# Fitting a nanobody to the PB1 domain of Auxin response factor 5

A loop glutamate, flanked by a tyrosine and two nearby aspartates, marks this site on the PB1 domain of Arabidopsis thaliana Auxin response factor 5. Beside it run a hydrophobic strand and a second acidic loop. Nothing here is measured: all structures and effects on binding are computed.

Target sequence: RTYTKVQKTGSVGRSIDVTSFKDYEELKSAIECMFGLEGLLTHPQSSGWKLVYVDYESDVLLVGDDPWEEFVGCVRCIRILSPTE

Starting nanobody: DVQLVESGGGLVQAGGSLRLSCAASGFSFSDYFMYWGRQAPGKGREWVSGIGSLGRRTYYASSVKGRFTISRDNAKNTLYLQMNNLKPEDTALYYCATGPIGSRRAVGAADYWGQGTQVTVSS

Modelled complex:
Amino acid sequence: RTYTKVQKTGSVGRSIDVTSFKDYEELKSAIECMFGLEGLLTHPQSSGWKLVYVDYESDVLLVGDDPWEEFVGCVRCIRILSPTE
Amino acid sequence: DVQLVESGGGLVQAGGSLRLSCAASGFSFSDYFMYWGRQAPGKGREWVSGIGSLGRRTYYASSVKGRFTISRDNAKNTLYLQMNNLKPEDTALYYCATGPIGSRRAVGAADYWGQGTQVTVSS
Repeated sequence: RTYTKVQKTGSVGRSIDVTSFKDYEELKSAIECMFGLEGLLTHPQSSGWKLVYVDYESDVLLVGDDPWEEFVGCVRCIRILSPTE
Repeated sequence: DVQLVESGGGLVQAGGSLRLSCAASGFSFSDYFMYWGRQAPGKGREWVSGIGSLGRRTYYASSVKGRFTISRDNAKNTLYLQMNNLKPEDTALYYCATGPIGSRRAVGAADYWGQGTQVTVSS
């Protein structure tokens, strides 16, 4: 309903309420904390980690590119991609 | 094998219109997020517009919103950009791009892009 699955290969998936966050900074920080990835999703160019989402059309898009309100309205699930993916 | 070939550029007066096309081959076009970028002389690449694989969600840079319309015809493997009310600052090489991860901020993150078609808007 309001919960969005967050998945990372090799980890137990988690569910979050994306609407409970104010912006991408809050969302990324929460996900980092959940998966032990502090600092890695906020500095993807140096870390190689990517945060992507699947929208309601099944397109895979980078988290952070859209206006926040548009993202919240279209996200179906979130995936954490390691540098090797 | 992946090819993206742009066409429809040209010289046009300010206030005029052009329609760009991007013919795609070598991949399953209907499965991919597609977008247009542009590069003005002496400047970096700029993301312009993007469109979801089904053609329902569209995205625009603030500088073109309301004037440009992105569309796609999945049966013809073709991406379009209708450009209206053109301004001299729209002068650039326009190219289409795609990749396994869509983006509206950095066309340079695309895995594939075409050579582009030149659009020149005179005042």

Numbering is sequential along each chain, and residues belong to the nanobody unless assigned to the target. Each mutant is compared with the parent sequence, the best design so far.

## The hydrophobic strand and its flanking loops

The first mutant has asparagine in place of both Phe33, which rests on target Leu61, and Arg104, which lies along target Asp65, Asp66 and Pro67. It ranks lower, with no reliable binding mode. Losing an aromatic contact, a positive charge beside two acids, or both could explain this.

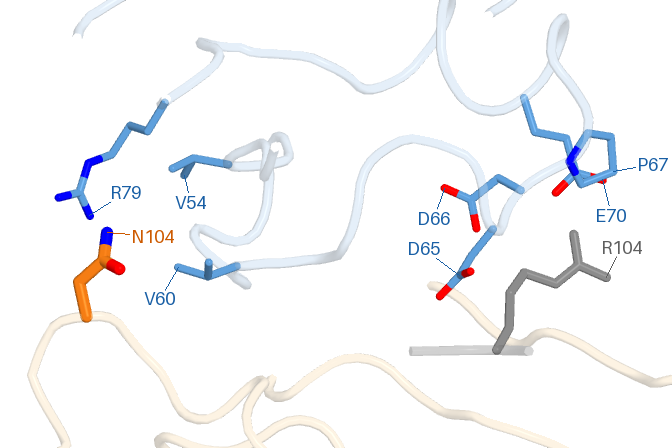
Asparagine (orange) in place of Arg104 (gray), overlaid on the parent pose, with target residues including Asp65 and Asp66 in blue. In every panel, a dashed line is a polar contact in that particular model; the text goes by what most predictions agree on, which may be fewer bonds.

Next comes tyrosine in place of Leu54, which touches the target's loop glutamate, Glu57, with tryptophan in place of Pro100, which grazes target Val60. The pair is predicted to be harmless but no improvement, and is not kept. Both rings merely repeat the old contacts.

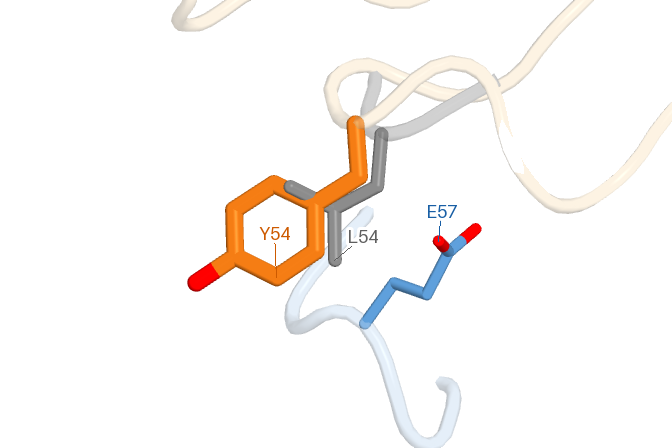
Tyrosine in place of Leu54, beside target Glu57.

Gly52 skims target Glu57 and Asp59, while Ser103 hydrogen-bonds to target Asp65. With tyrosine in place of Gly52 and arginine in place of Ser103, the design ranks worse. It cannot be placed confidently, perhaps because one or both small residues occupy tight spaces.

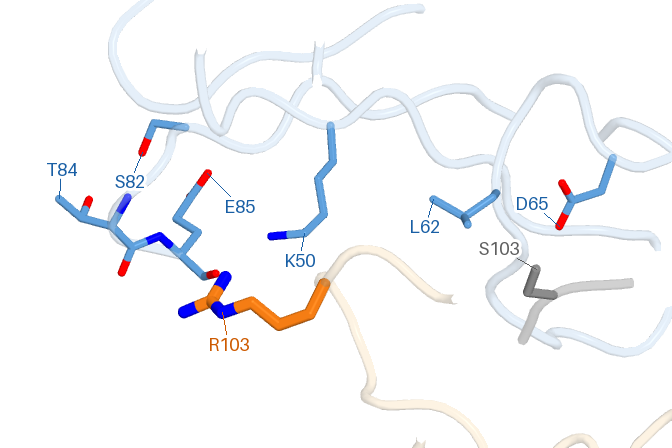
Arginine in place of Ser103, overlaid on the parent pose near target Lys50, Leu62 and Asp65.

Arginine in place of Ser103 returns, now with arginine in place of Ile101, which nestles against target Val52, Leu61 and Leu62. This is predicted to weaken binding, and no convincing complex forms. Burying a charge in that hydrophobic patch is plausibly costly.

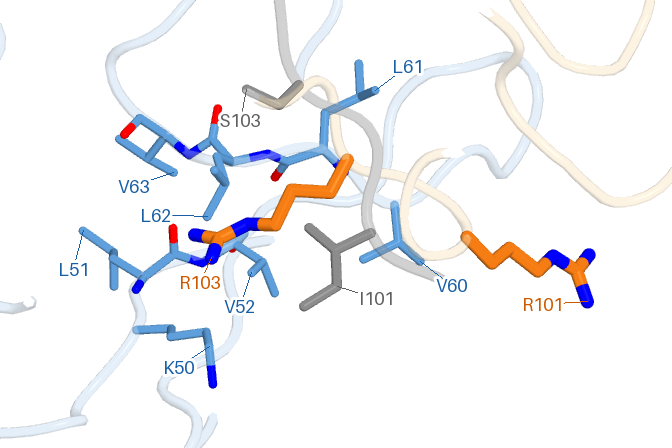
Arginines in place of Ile101 and Ser103, overlaid on the parent pose near target Val52, Leu61 and Leu62.

Another mutant puts valine in place of Ile101 on that patch, and tyrosine in place of Leu54 beside target Glu57. It ranks about level, so the parent sequence stays. Valine keeps the hydrophobic contacts and adds target Val60, suggesting that a smaller branched side chain suffices. Tyr54 only brushes target Glu57, against which Arg57 now packs instead of Arg56.

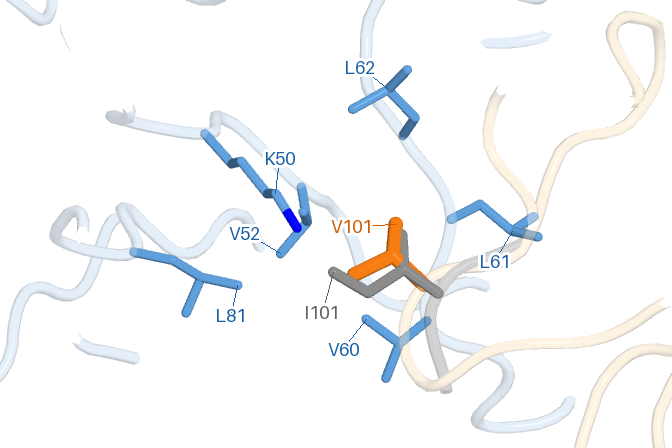
Valine in place of Ile101, among target Val52, Val60, Leu61 and Leu62.

Arg57 forms a salt bridge with target Asp55 and touches target Tyr56 and Cys74, while Gly102 pairs backbone to backbone with target Val60 and Leu62. Tyrosine in place of Arg57, with tryptophan in place of Gly102, is inferior by the score. No dependable pose emerges. Tyrosine cannot make the salt bridge, and tryptophan may crowd the paired backbones.

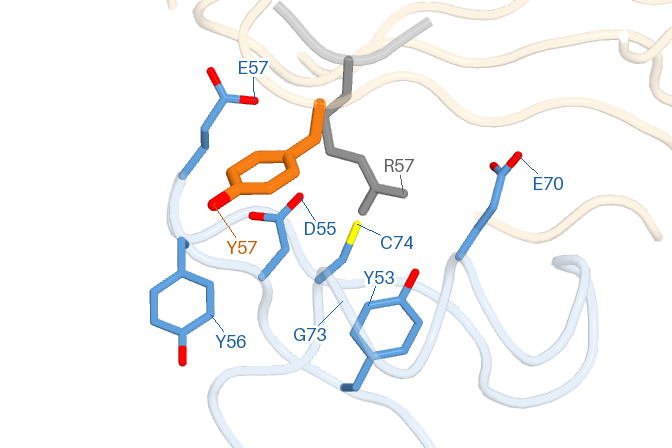
Tyrosine in place of Arg57, near target Asp55, Tyr56 and Cys74.

## The glutamate loop and the CDR3 contacts

Consider leucine in place of Arg56, which leans on target Glu57, and methionine in place of Ala109, which has no lasting contact. This mutant ranks higher and becomes the parent sequence. Leu56 touches target Tyr56 as well as Glu57, and Ser53, Gly55 and Leu56 gain hydrogen bonds to that glutamate. Met109 reaches target Lys50 and Leu62. Either new nonpolar contact could contribute.

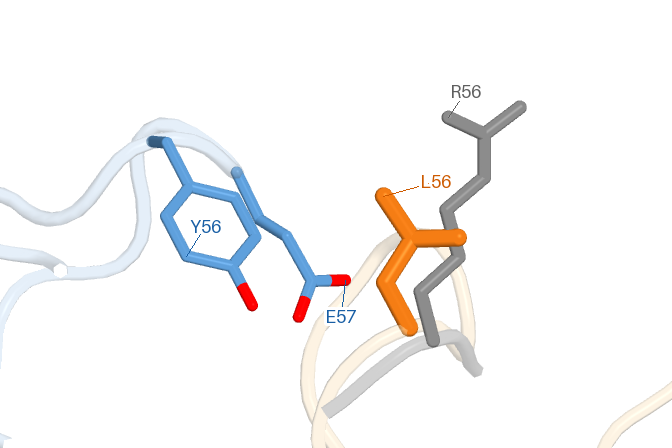
Leucine in place of Arg56, beside target Tyr56 and Glu57.

Phenylalanine in place of Leu54, whose backbone now bonds to target Glu57, is paired with arginine in place of Ser103, the partner of target Asp65. The result ranks far lower and has no settled pose. Every mutant carrying Arg103 has lost ground, which casts suspicion on it, although it never appears alone.

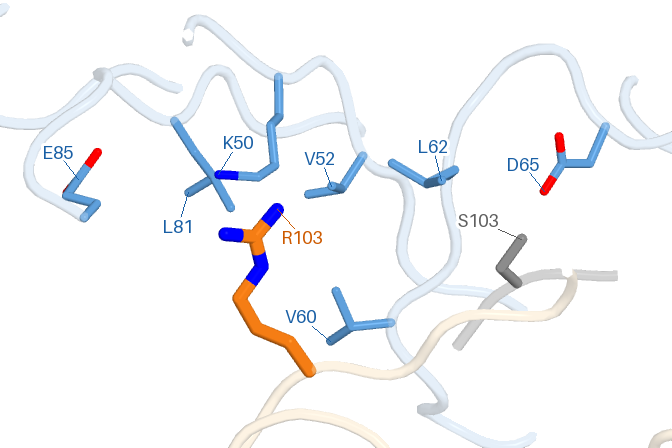
Arginine in place of Ser103, overlaid on the parent pose near target Lys50, Leu62 and Asp65.

The following mutant has tryptophan in place of Ile101, on the hydrophobic patch, and tyrosine in place of Arg105, which touches target Asp65. The combination is predicted to be harmful and leaves the binding mode uncertain. Tryptophan may be too bulky for the patch, and tyrosine removes a charge suited to the acidic loop.

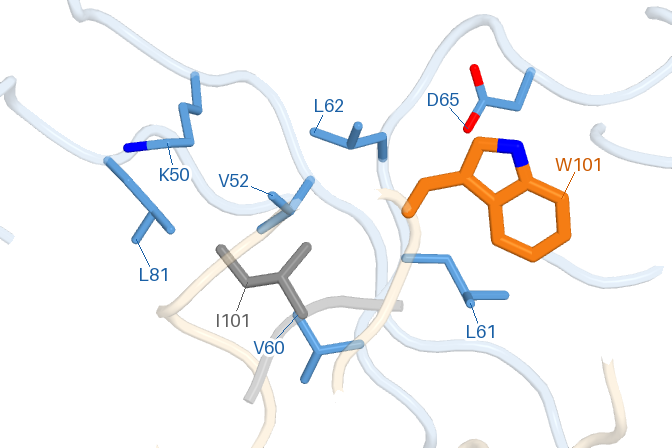
Tryptophan in place of Ile101, overlaid on the parent pose near target Val52, Leu61 and Leu62.

## CDR2 along the acidic turn

Leu54 and Leu56 both pack against target Glu57 and bond to it through their backbones, with Leu56 also covering target Tyr56. Arginine in place of each ranks worse. Both arginines touch the glutamate without forming a salt bridge. Hydrogen bonds to it from positions 53 to 56 disappear, as does one from Arg57 to target Tyr53, though Ile101 gains target Lys50. Loop fit seems to matter more here than opposite charge.

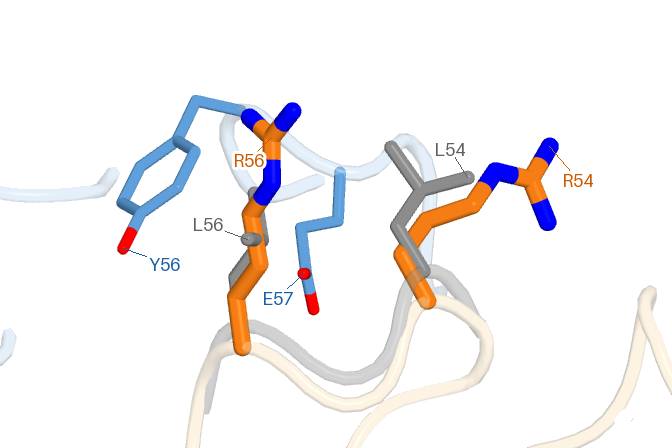
Arginines in place of Leu54 and Leu56, beside target Tyr56 and Glu57.

Now glutamine goes in place of Gly52, at the edge of target Glu57 and Asp59, and isoleucine in place of Leu54, against that glutamate. Binding is predicted to weaken greatly, and no trustworthy pose is found. Since position 54 earlier accommodates tyrosine, crowding at position 52 is the likelier cause.

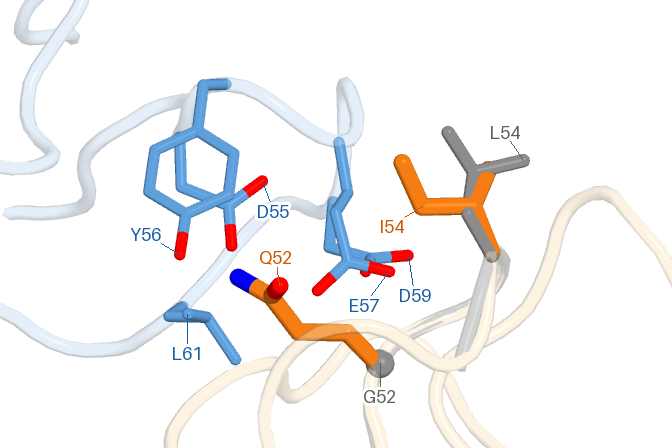
Glutamine in place of Gly52 and isoleucine in place of Leu54, overlaid on the parent pose near target Glu57 and Asp59.

Ser53 hydrogen-bonds to target Asp59 and to the backbone of target Glu57. Arginine in place of Ser53, with serine in place of Gly52, ranks far worse. The complex is too uncertain to read, but position 52 may need glycine's small size or backbone freedom.

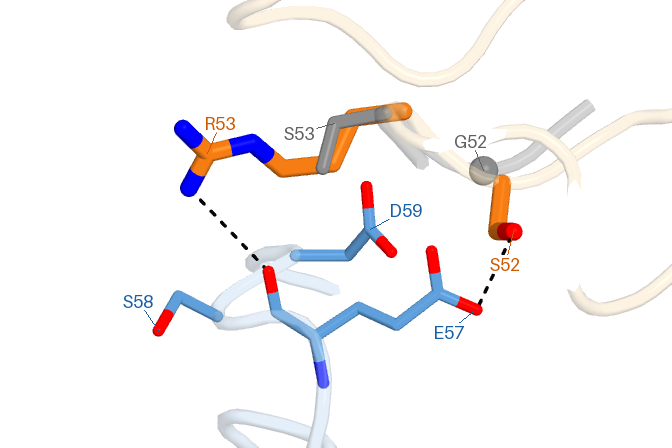
Arginine in place of Ser53 and serine in place of Gly52, near target Glu57, Ser58 and Asp59.

The same arginine in place of Ser53 is then combined with aspartate in place of Val107, which makes no steady contact. This mutant is superior by the score, and both mutations are carried forward. Arg53 forms a salt bridge with target Asp59 and bonds to the backbone of target Ser58, while Arg105 leaves target Asp65. Asp107 finds no stable partner, so the salt bridge is the more visible explanation. The contrast also points to Ser52 as the previous mutant's problem.

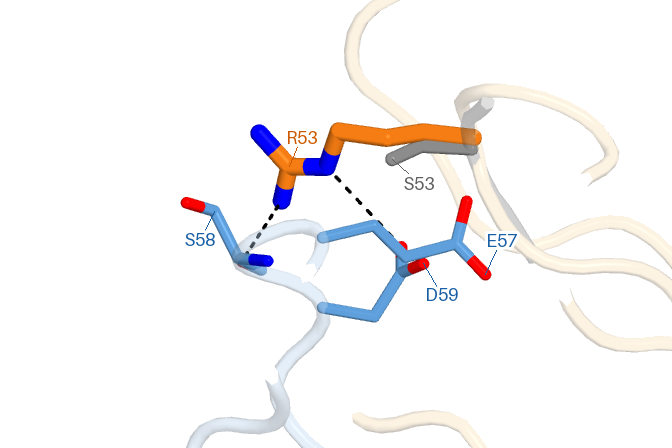
Arginine in place of Ser53, beside target Glu57, Ser58 and Asp59.

Next, arginine goes in place of Leu56, which covers target Tyr56 and Glu57, and glycine in place of Arg105, now against target Leu62. The design ranks lower. Arg56 misses the tyrosine, Gly105 has no steady contact, and Gly55 loses its bond to target Glu57, although Arg53 gains one. As before, leucine appears to seat this loop better than arginine.

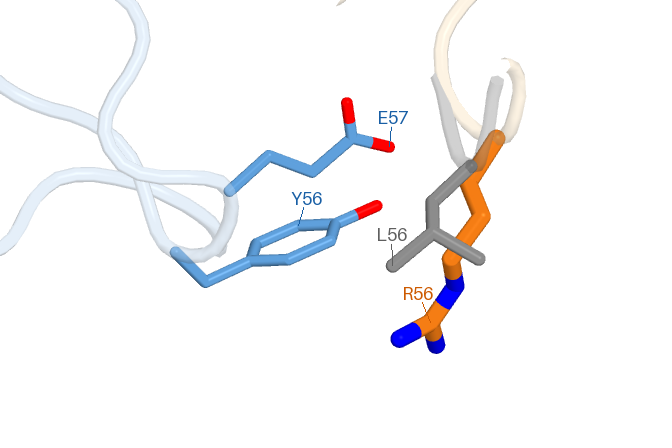
Arginine in place of Leu56, beside target Tyr56 and Glu57.

Glutamate in place of Gly52, close to target Glu57 and Asp59, accompanies lysine in place of Arg53, that aspartate's salt-bridge partner. The pair is predicted to be very harmful, with no credible pose. Lysine keeps the charge, so suspicion again falls on filling position 52, here with an acid facing other acids.

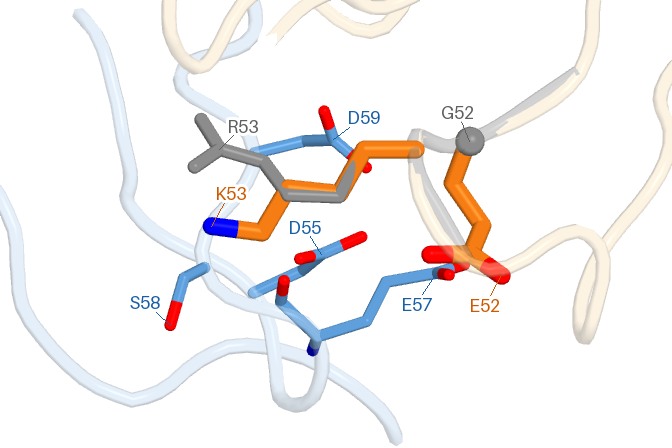
Lysine in place of Arg53 and glutamate in place of Gly52, overlaid on the parent pose near target Glu57 and Asp59.

## Backbone contacts at the strand and turn

Phe33 now touches target Asp59 and Leu61, and Gly102 pairs with the backbone of target Val60 and Leu62. Tyrosine in place of Phe33, with alanine in place of Gly102, is predicted to strengthen binding, and both join the parent sequence. Ala102 keeps only the bond to target Val60 but packs against target Leu61, as Tyr59 now does. Tyr33 just grazes target Asp59, and Arg104 loses a backbone bond to target Asp65. New packing may outweigh the losses, but the contacts do not settle this.

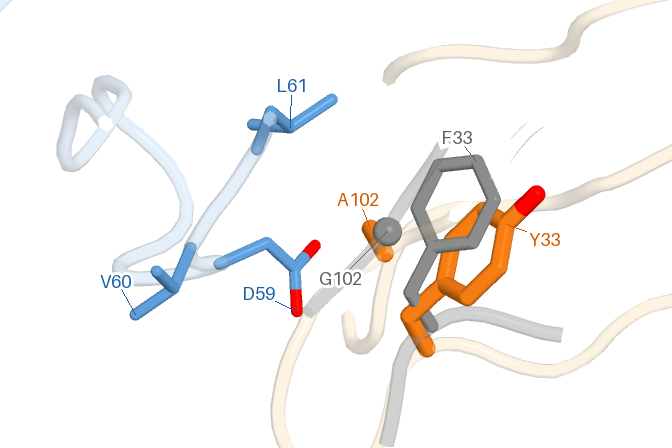
Alanine in place of Gly102 and tyrosine in place of Phe33, near target Asp59, Val60 and Leu61.

Gly55 and Leu56 both offer backbone bonds to target Glu57, and the leucine rests on target Tyr56. Asparagine in place of Gly55, with phenylalanine in place of Leu56, ranks far lower. No clear binding mode remains, possibly because the turn needs glycine or cannot house the ring.

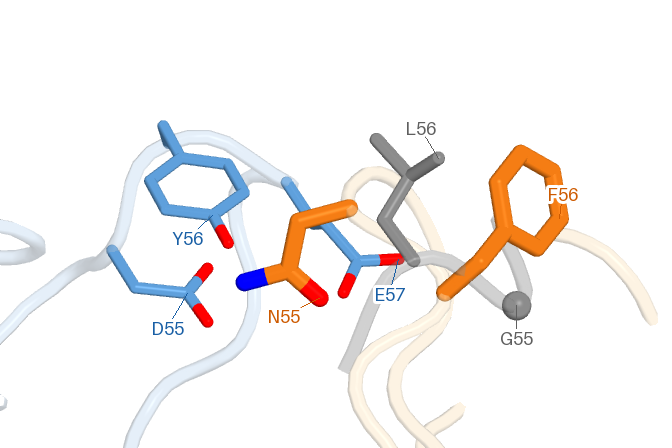
Phenylalanine in place of Leu56 and asparagine in place of Gly55, overlaid on the parent pose near target Tyr56 and Glu57.

## The whole interface

The best design carries Tyr33, Arg53, Leu56, Ala102, Asp107 and Met109. It ranks far higher than the start, and its interface is predicted with moderate confidence.

Final nanobody: DVQLVESGGGLVQAGGSLRLSCAASGFSFSDYYMYWGRQAPGKGREWVSGIGRLGLRTYYASSVKGRFTISRDNAKNTLYLQMNNLKPEDTALYYCATGPIASRRADGMADYWGQGTQVTVSS

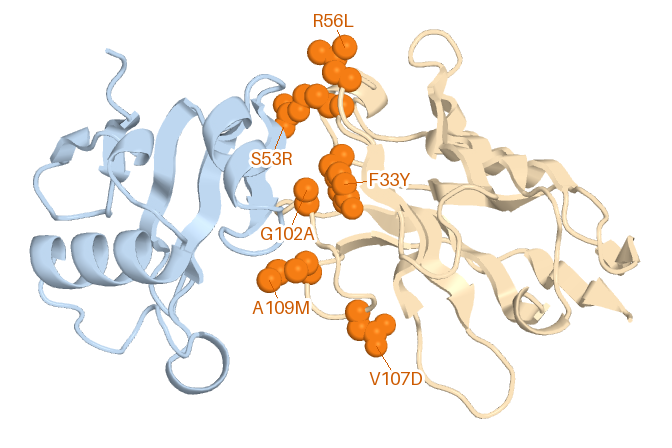
The final complex, with the target pale blue, the nanobody pale orange and side chains that differ from the start as orange spheres.

Because the mutations come in pairs, preferences at single positions remain inferences. The predictions favor arginines that form salt bridges: Arg53 with target Asp59, Arg57 with target Asp55, Asp66 and Glu70, Arg104 with target Asp66, and Arg105 with target Asp65. Target Glu57 is better met by backbone hydrogen bonds from positions 54 to 57, with Leu56 against target Tyr56.

Along the target's Val60 to Leu62 strand, they favor isoleucine or valine at 101, a small residue at 102 that preserves backbone pairing, and nonpolar contact from Tyr59 and Met109. They disfavor any replacement tried for Gly52, arginine at 56 or 103, and, on thinner evidence, bulky residues at 101 or 102 and the loss of Gly55.